# Reading a nanobody interface on a bacterial monooxygenase

The surface this nanobody covers runs across the helices of its target, through a loop and onto the edge of a strand. It mixes greasy methionine, leucine and proline side chains with charged aspartates and arginines. The target is an antibiotic biosynthesis monooxygenase from Acrocarpospora. All structures and outcomes here come from computation, not from experiment.

Target sequence: MPNIGLIARIEAKPEYAEQVAKLLRDAVALAHEEDFTVHWYAFRESETTFGLFDTFNNEDGRTSHMEGKIARALLGAADTMLAEPPDIRPVDLLGTK

Starting nanobody: QVQLQESGGGLVQAGGSLRLSCTVSGRTSSIYVMGWFRQAAGKGREFVAAMYWPVGGTYHTDSVKGRFTISKDSAKNTMYLQMNSLKPEDTAVYYCAHRNNYGNATREEYYDNWGQGTQVTVSS

The predicted pose of the binder on its target:
Amino acid sequence: MPNIGLIARIEAKPEYAEQVAKLLRDAVALAHEEDFTVHWYAFRESETTFGLFDTFNNEDGRTSHMEGKIARALLGAADTMLAEPPDIRPVDLLGTK
Amino acid sequence: QVQLQESGGGLVQAGGSLRLSCTVSGRTSSIYVMGWFRQAAGKGREFVAAMYWPVGGTYHTDSVKGRFTISKDSAKNTMYLQMNSLKPEDTAVYYCAHRNNYGNATREEYYDNWGQGTQVTVSS
């Protein structure tokens, strides 16, 4: 049962919105490689606003995700493609079905 | 618990270069983001650049992209800001800061500890 998570808000520069969408869609395969990441959702809130919601069983799993390929790809793209750095926040899960 | 010390400031002519250093000591294993901010006389402190410490990703504010480069030497626990093509508007006190979480790196209120600052003065 996952107990903790990460929520991220990602704001793309308008000229890079489709590239950010592609980066997140392509990251699904990387998420499947992460045994420590229990759930991983990438979503689009508006043309330029995206998000991630990920869940983990423990802090070791959350740390491994933040040192993984998805985190490297997103944070490595921030200078070029994002209107501001990602806003990544740890959360405790209060419930899940 | 984390101590930060800036160095490398000084007086330089427009078009010149400086490299700032930020030496980090204390409980460095908890650092997730390191940042550079600057404050010109009579103005608020503004974001310059940040590095996501474990993974190495960087972000620079638009006005310095292509001119400033943030980097690190992990063996020395030191962050650098290479400042090229300096302009008079880059004149400011430069601060390094850290935070233990990845939140939005541009927001100064999210940083946990700050250095004392180093003056950079760019003459025209």

Numbering is sequential along each chain and follows no antibody scheme. At the start, the binder's CDR2 loop lies against the target's Leu75 and Asp79, with framework residues His60 and Lys65 also bonding to Asp79. CDR3 follows the target from Pro85 to Pro90. Each mutant is built on the best design so far, the current lead, and compared with it.

## 1. G103P, N104R and T106S

In CDR3, Gly103 makes a backbone hydrogen bond with the target's Ile88, Asn104 contacts and bonds to Asp87, and Thr106 rests on Pro85. If G103P, N104R and T106S are engineered into this binder, the target is predicted to find it a tighter partner.

Pro103 keeps the backbone bond and adds contact with the target's Met66, Leu75 and Ile88. Arg104 forms a salt bridge with Asp87, despite the like charge of Arg89 nearby, and Ser106 stays on Pro85. Nonpolar contact and charge pairing may both help, though no mutation can be credited alone. All three carry forward.

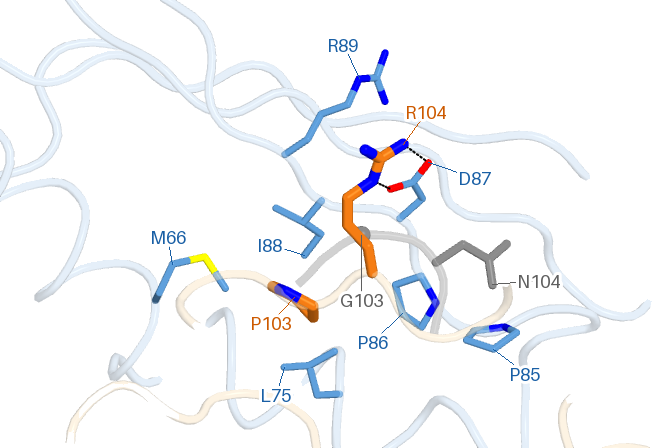
N104R and G103P near the target's Met66, Asp87 and Ile88, with old side chains gray, new ones orange and target residues blue. The close-ups each come from a single predicted structure, whose polar contacts are dashed; the discussion ignores those that don't recur across predictions.

## 2. Y32V, Y59V and R104W

The binder's Tyr32, in CDR1, touches the target's Met66 and Leu75 and bonds to the Met66 backbone. Tyr59, in CDR2, lies along the stretch from Ala78 to Pro85, bonding to its backbone, and Arg104 pairs with Asp87. In the model, Y32V, Y59V and R104W together hurt binding badly.

No reliable complex emerges. Valine lacks tyrosine's reach and hydroxyl, and tryptophan cannot form a salt bridge, so any of the three could be responsible.

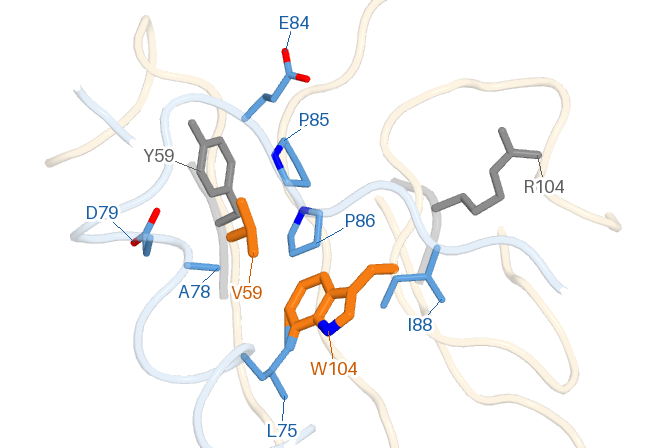
Y59V and R104W with the target's Asp79, Glu84, Pro85 and Ile88.

## 3. Y32K

The binder's Tyr32 sits against the target's Met66 and Leu75, hydrogen-bonded to the backbone of Met66. Introduced alone, Y32K is a large predicted setback for binding.

Lys32 finds no lasting contact, and the binder's Tyr102 loses its hold on the target's Leu6 and its bond to Arg62. A flexible, charged chain is probably a poor substitute for a ring on this greasy patch.

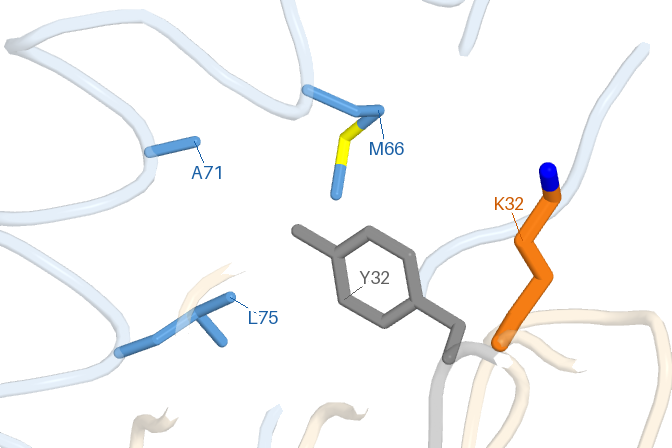
Y32K beside the target's Met66, Ala71 and Leu75.

## 4. N101G

Asn101, in CDR3, has no persistent contact with the target in the current lead. Under N101G, predicted affinity drops sharply.

The model cannot place the mutant with confidence. Contacts do not explain this, though glycine may make the loop too flexible.

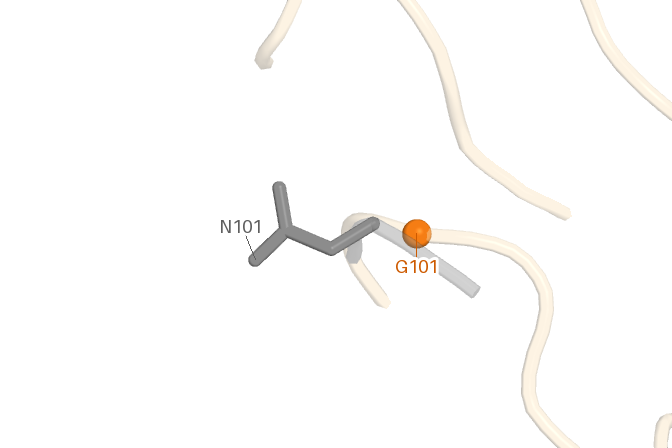
N101G laid onto the current lead's pose, with no target residue close enough to draw.

## 5. V55W, T58Y and S106Y

The binder's Val55 touches the target's Arg72 and Leu75, Thr58 hydrogen-bonds to Asp79, and Ser106 rests on Pro85. It would seem that V55W, T58Y and S106Y leave predicted affinity far lower.

The binding position becomes uncertain. Three small side chains have become large aromatics, so crowding is plausible, but its location is unknown.

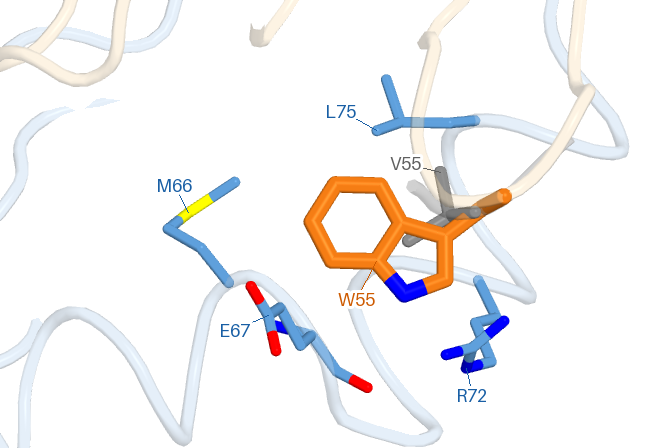
V55W overlaid on the current lead's pose, near the target's Glu67, Arg72 and Leu75.

## 6. Y52K, T58S and S106L

The binder's Tyr52, in CDR2, leans on the target's Leu75, while Thr58 bonds to Asp79 and Ser106 meets Pro85. With Y52K, T58S and S106L built in, the target is expected to find the binder a much looser partner.

No dependable arrangement is found. Putting a charge beside the target's Leu75 is one suspect, although the other mutations may contribute.

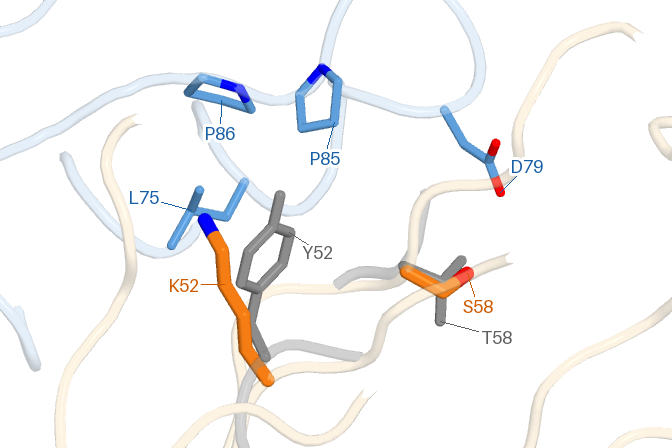
Y52K and T58S laid onto the current lead's pose, with the target's Leu75, Asp79 and Pro85.

## 7. G57R

Gly57, in CDR2, only grazes the target's Leu75 and Gly76. When binding is computed for G57R, the mutation hurts it severely.

The mutant has no convincing docked position. There may be too little room for a side chain against the target's helix, or the loop may need a backbone shape that favors glycine.

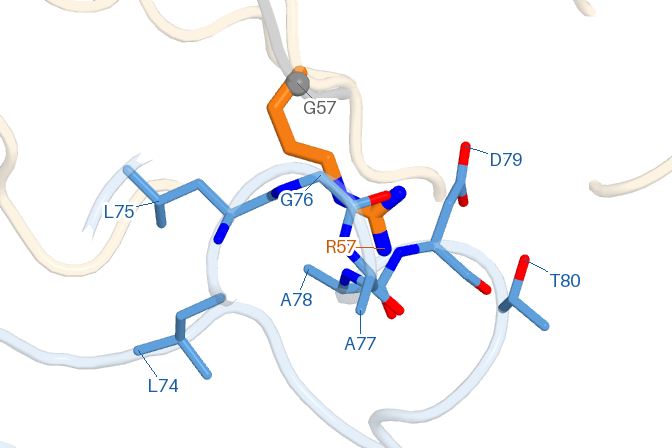
G57R overlaid on the current lead's pose, beside the target's Leu75, Gly76 and Asp79.

## 8. T58E

The binder's Thr58 holds the target's Asp79 through both a backbone and a side-chain hydrogen bond. Introduced here, T58E is predicted to be a roughly neutral change.

Glu58 keeps the backbone bond but loses the other, and brings a negative charge near Asp79. The threonine hydroxyl therefore appears dispensable. With no gain, the current lead keeps Thr58.

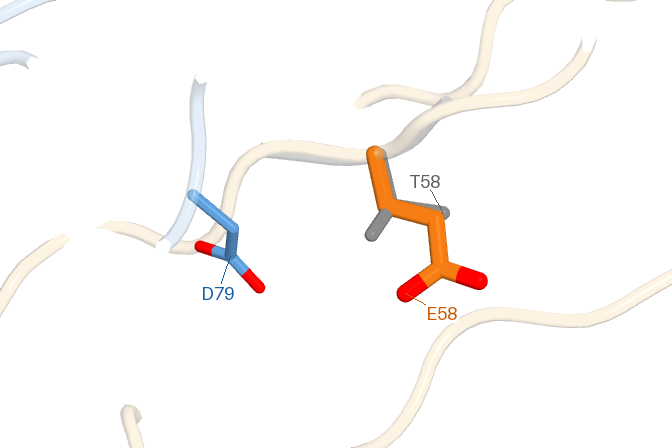
T58E next to the target's Asp79.

## 9. Y52R

The ring of the binder's Tyr52 lies against the target's Leu75. Under Y52R, modelled affinity goes down steeply.

No trustworthy complex is produced. This time the position is tested alone, and the result suggests that a long, positive side chain cannot replace the ring beside leucine.

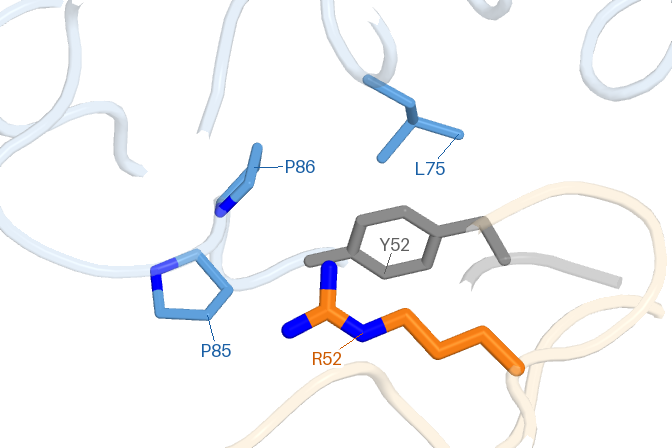
Y52R with the target's Leu75, Pro85 and Pro86.

## 10. Y52W, T58L and Y102G

The binder's Tyr52 touches the target's Leu75, and Thr58 bonds to Asp79. Tyr102, in CDR3, nestles among Leu6, Arg62, Met66 and Pro90 and hydrogen-bonds to Arg62. Together, Y52W, T58L and Y102G would seem to leave computed affinity much lower.

The model settles on no clear binding mode. Removing the Tyr102 ring probably costs contact, but this combination cannot show whether Trp52 or Leu58 would be tolerated.

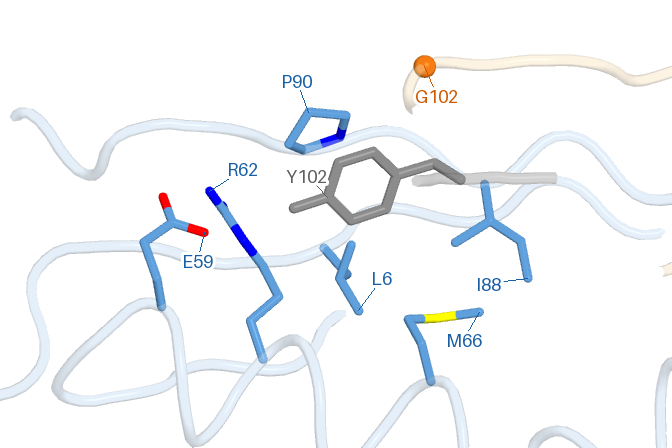
Y102G laid onto the current lead's pose, among the target's Leu6, Arg62, Met66 and Pro90.

## 11. R99Q

Arg99, at the base of CDR3, makes no lasting contact with the target. If R99Q is engineered in, the target is predicted to find the binder a tighter partner.

Gln99 makes no lasting contact either, and the binder's Pro103 even loses touch with the target's Leu75, so contacts do not account for the gain. Removing the charge might help CDR3 settle. R99Q joins the current lead.

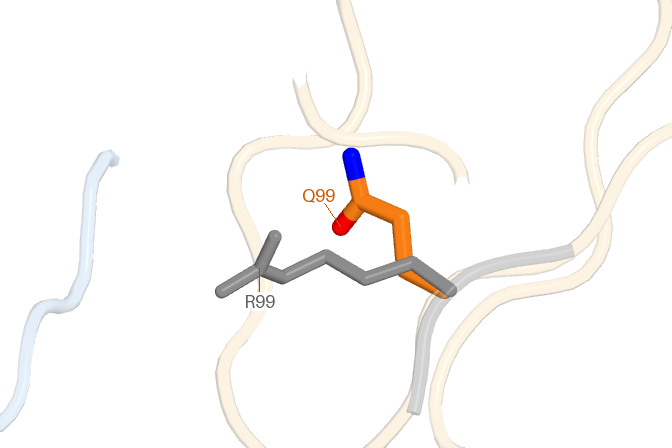
R99Q, with no target residue near enough to be shown.

## 12. Y32F, G57S and S106F

The binder's Tyr32 bonds to the target's Met66 backbone and touches Met66 and Leu75. Gly57 skims Leu75 and Gly76, and Ser106 sits on Pro85. Evaluated in the model, Y32F, G57S and S106F hurt binding greatly.

Phe32, lacking the hydroxyl, has no stable contact. Ser57 still skims the helix and Phe106 meets Pro85, but the binder's Thr58 loses its backbone bond to the target's Asp79. Either the missing hydroxyl or a displaced CDR2 could matter, and the effects cannot be separated.

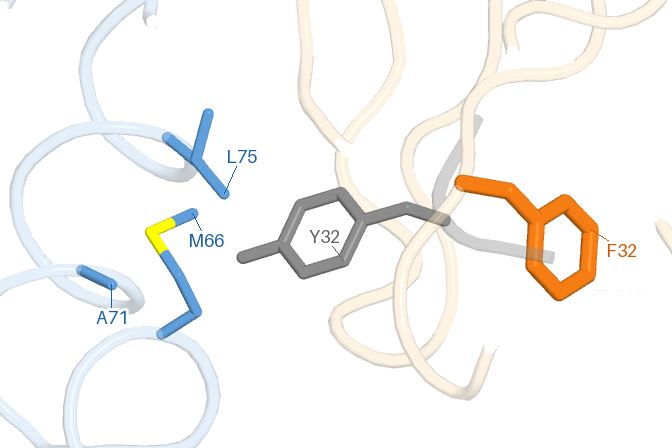
Y32F beside the target's Met66, Ala71 and Leu75.

## 13. G57A

The binder's Gly57 makes only glancing contact with the target's Leu75 and Gly76. Introduced alone, G57A is a major predicted setback.

Ala57 does press against Leu75. However, the binder's Val55 loses the target's Glu67 and Leu75, and Thr58 loses its backbone bond to Asp79. Even a methyl group seems to shift CDR2, consistent with the arginine and serine mutants.

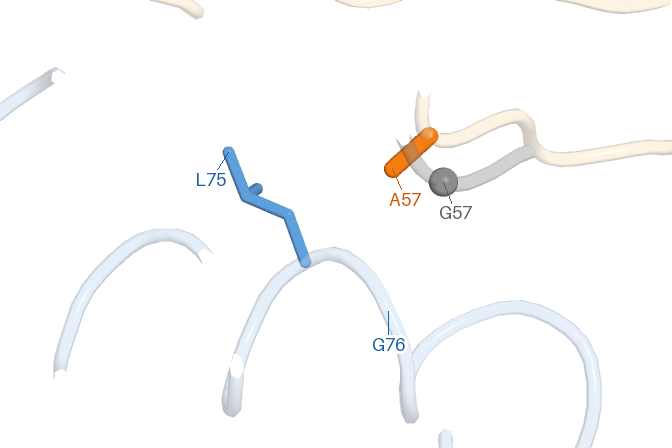
G57A against the target's Leu75 and Gly76.

## 14. Y102Q

In the current lead, Tyr102 contacts the target's Leu6, Arg62, Met66 and Pro90 and hydrogen-bonds to Glu59 and Arg62. Under Y102Q, predicted affinity goes down.

Of those partners, Gln102 retains only Pro90. Glutamine can form hydrogen bonds, but apparently cannot fill this site as a broad ring does.

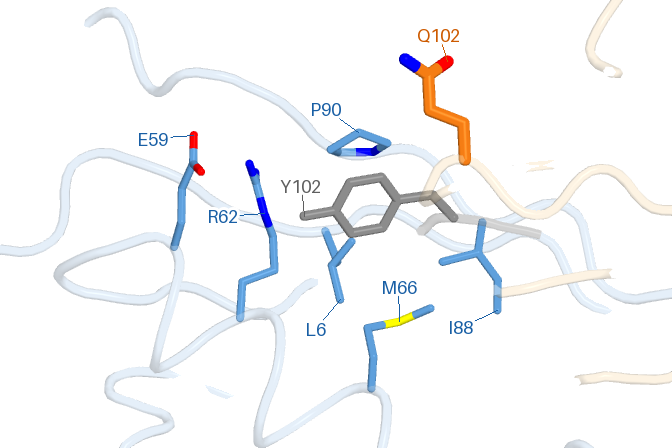
Y102Q among the target's Leu6, Glu59, Arg62, Met66 and Pro90.

## 15. Y102F

The binder's Tyr102 offers its ring to the target's Leu6, Arg62, Met66 and Pro90, and its hydroxyl to Glu59 and Arg62. It would seem that Y102F leaves predicted affinity about where it was.

Phe102 stays against Leu6, Arg62 and Pro90 without the hydrogen bonds. Set beside the glutamine mutant, this suggests that the ring matters more than the hydroxyl. The current lead is unchanged.

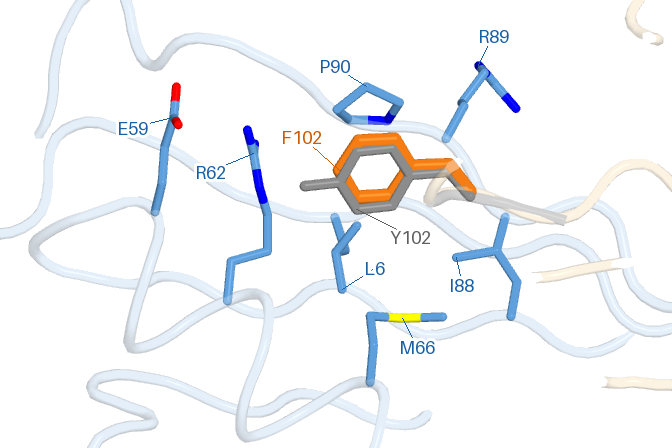
Y102F with the target's Leu6, Glu59, Arg62 and Pro90.

## 16. Y32N, G56L and Y102L

The binder's Tyr32 engages the target's Met66 and Leu75, Gly56 brushes Leu75, and Tyr102 occupies the site between Leu6 and Arg62. Given Y32N, G56L and Y102L, the binder is expected to be a far looser partner.

Neither Asn32 nor Leu56 keeps a steady contact. Leu102 instead meets the target's Ile88, and the binder's Thr58 loses its bonds to Asp79. The loops appear to rearrange, with no single mutation clearly to blame.

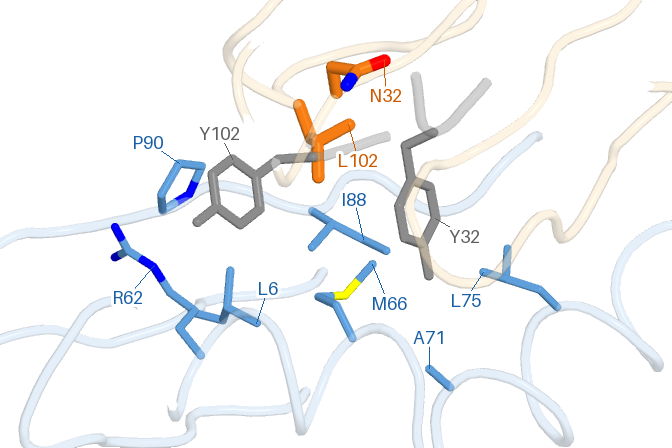
Y102L and Y32N with the target's Leu6, Met66, Leu75 and Ile88.

## 17. Y52E

The binder's Tyr52 covers part of the target's Leu75. Computed binding for Y52E shows the mutation doing heavy harm.

The complex can no longer be placed reliably. Since negative glutamate fares as poorly as positive arginine, the likely problem is trading a ring for a charge of either sign.

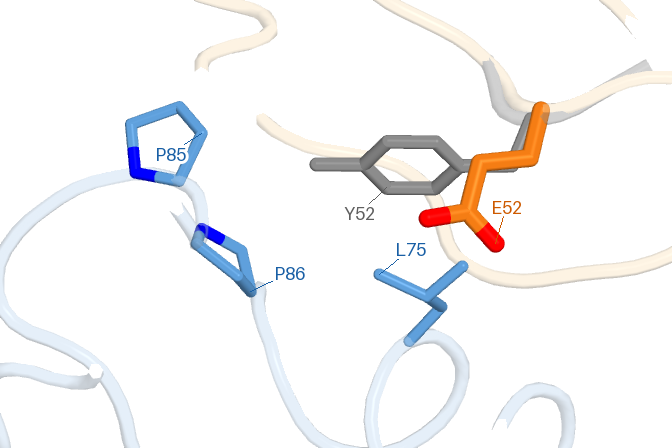
Y52E overlaid on the current lead's pose, near the target's Leu75, Pro85 and Pro86.

## 18. Y102P

The binder's Tyr102 spans the target's Leu6, Arg62, Met66 and Pro90 and bonds to Glu59 and Arg62. Introduced here, Y102P is a predicted setback for binding.

Pro102 touches only Met66 and Ile88, and the binder's Phe47 loses contact with the target's Pro85. Proline is nonpolar, but probably too short to do the aromatic ring's job.

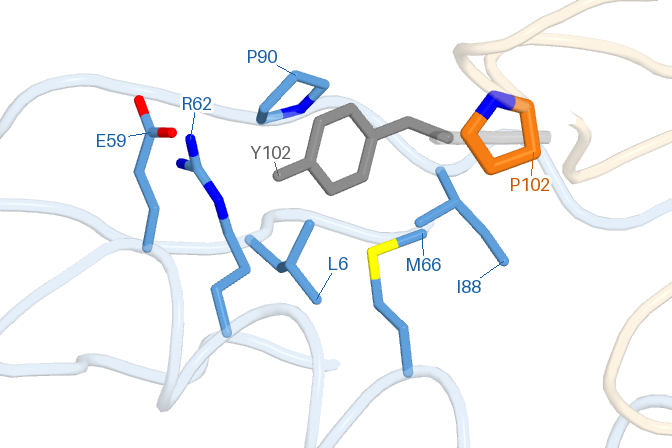
Y102P among the target's Leu6, Arg62, Met66, Ile88 and Pro90.

## 19. V55I

The binder's Val55 sits against the target's Glu67, Arg72 and Leu75. Under V55I, predicted affinity holds roughly steady.

Ile55 keeps Arg72 and Leu75 but not Glu67, and the binder's Thr58 loses its backbone bond to Asp79. A slightly larger branched side chain seems to fit without adding anything, so Val55 stays.

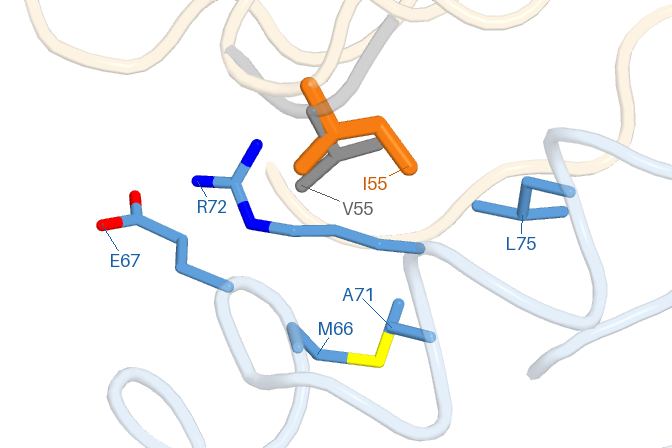
V55I beside the target's Glu67, Arg72 and Leu75.

## The best design

Mutant 11 is the overall best, combining R99Q, G103P, N104R and T106S. It is predicted to bind far better than the start, with a confidently modelled interface.

Final nanobody: QVQLQESGGGLVQAGGSLRLSCTVSGRTSSIYVMGWFRQAAGKGREFVAAMYWPVGGTYHTDSVKGRFTISKDSAKNTMYLQMNSLKPEDTAVYYCAHQNNYPRASREEYYDNWGQGTQVTVSS

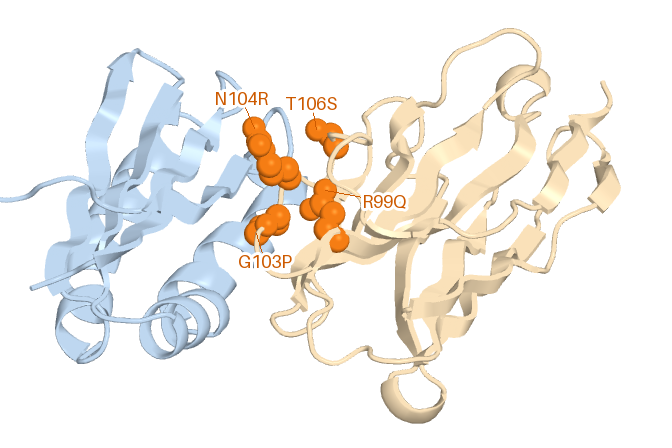
The whole final complex, with the target pale blue, the binder pale orange and side chains that differ from the start as orange spheres.

## What this target wants

The predictions favor aromatic cover for the target's nonpolar patches. That means the binder's Tyr32 against Met66 and Leu75, Tyr52 against Leu75, and tyrosine or phenylalanine at 102 among Leu6, Arg62 and Pro90. Tyr59 lines the target's loop leading to Pro85, although it is never mutated alone.

In CDR2, the models prefer glycine at 57 and accept valine or isoleucine at 55. Position 58 tolerates glutamate as well as threonine, while the binder's His60 and Lys65 also hold the target's Asp79.

In CDR3, they favor Pro103, Arg104 and Ser106 as a set, with a backbone bond to the target's Ile88 and salt bridges from the binder's Arg104 and Arg107 to Asp87. Away from direct contact, glutamine is preferred to arginine at 99, and asparagine to glycine at 101.

The changes to avoid, on these predictions, are charged replacements for Tyr32 or Tyr52, a side chain at 57, loss of the aromatic ring at 102, and several bulky additions at once.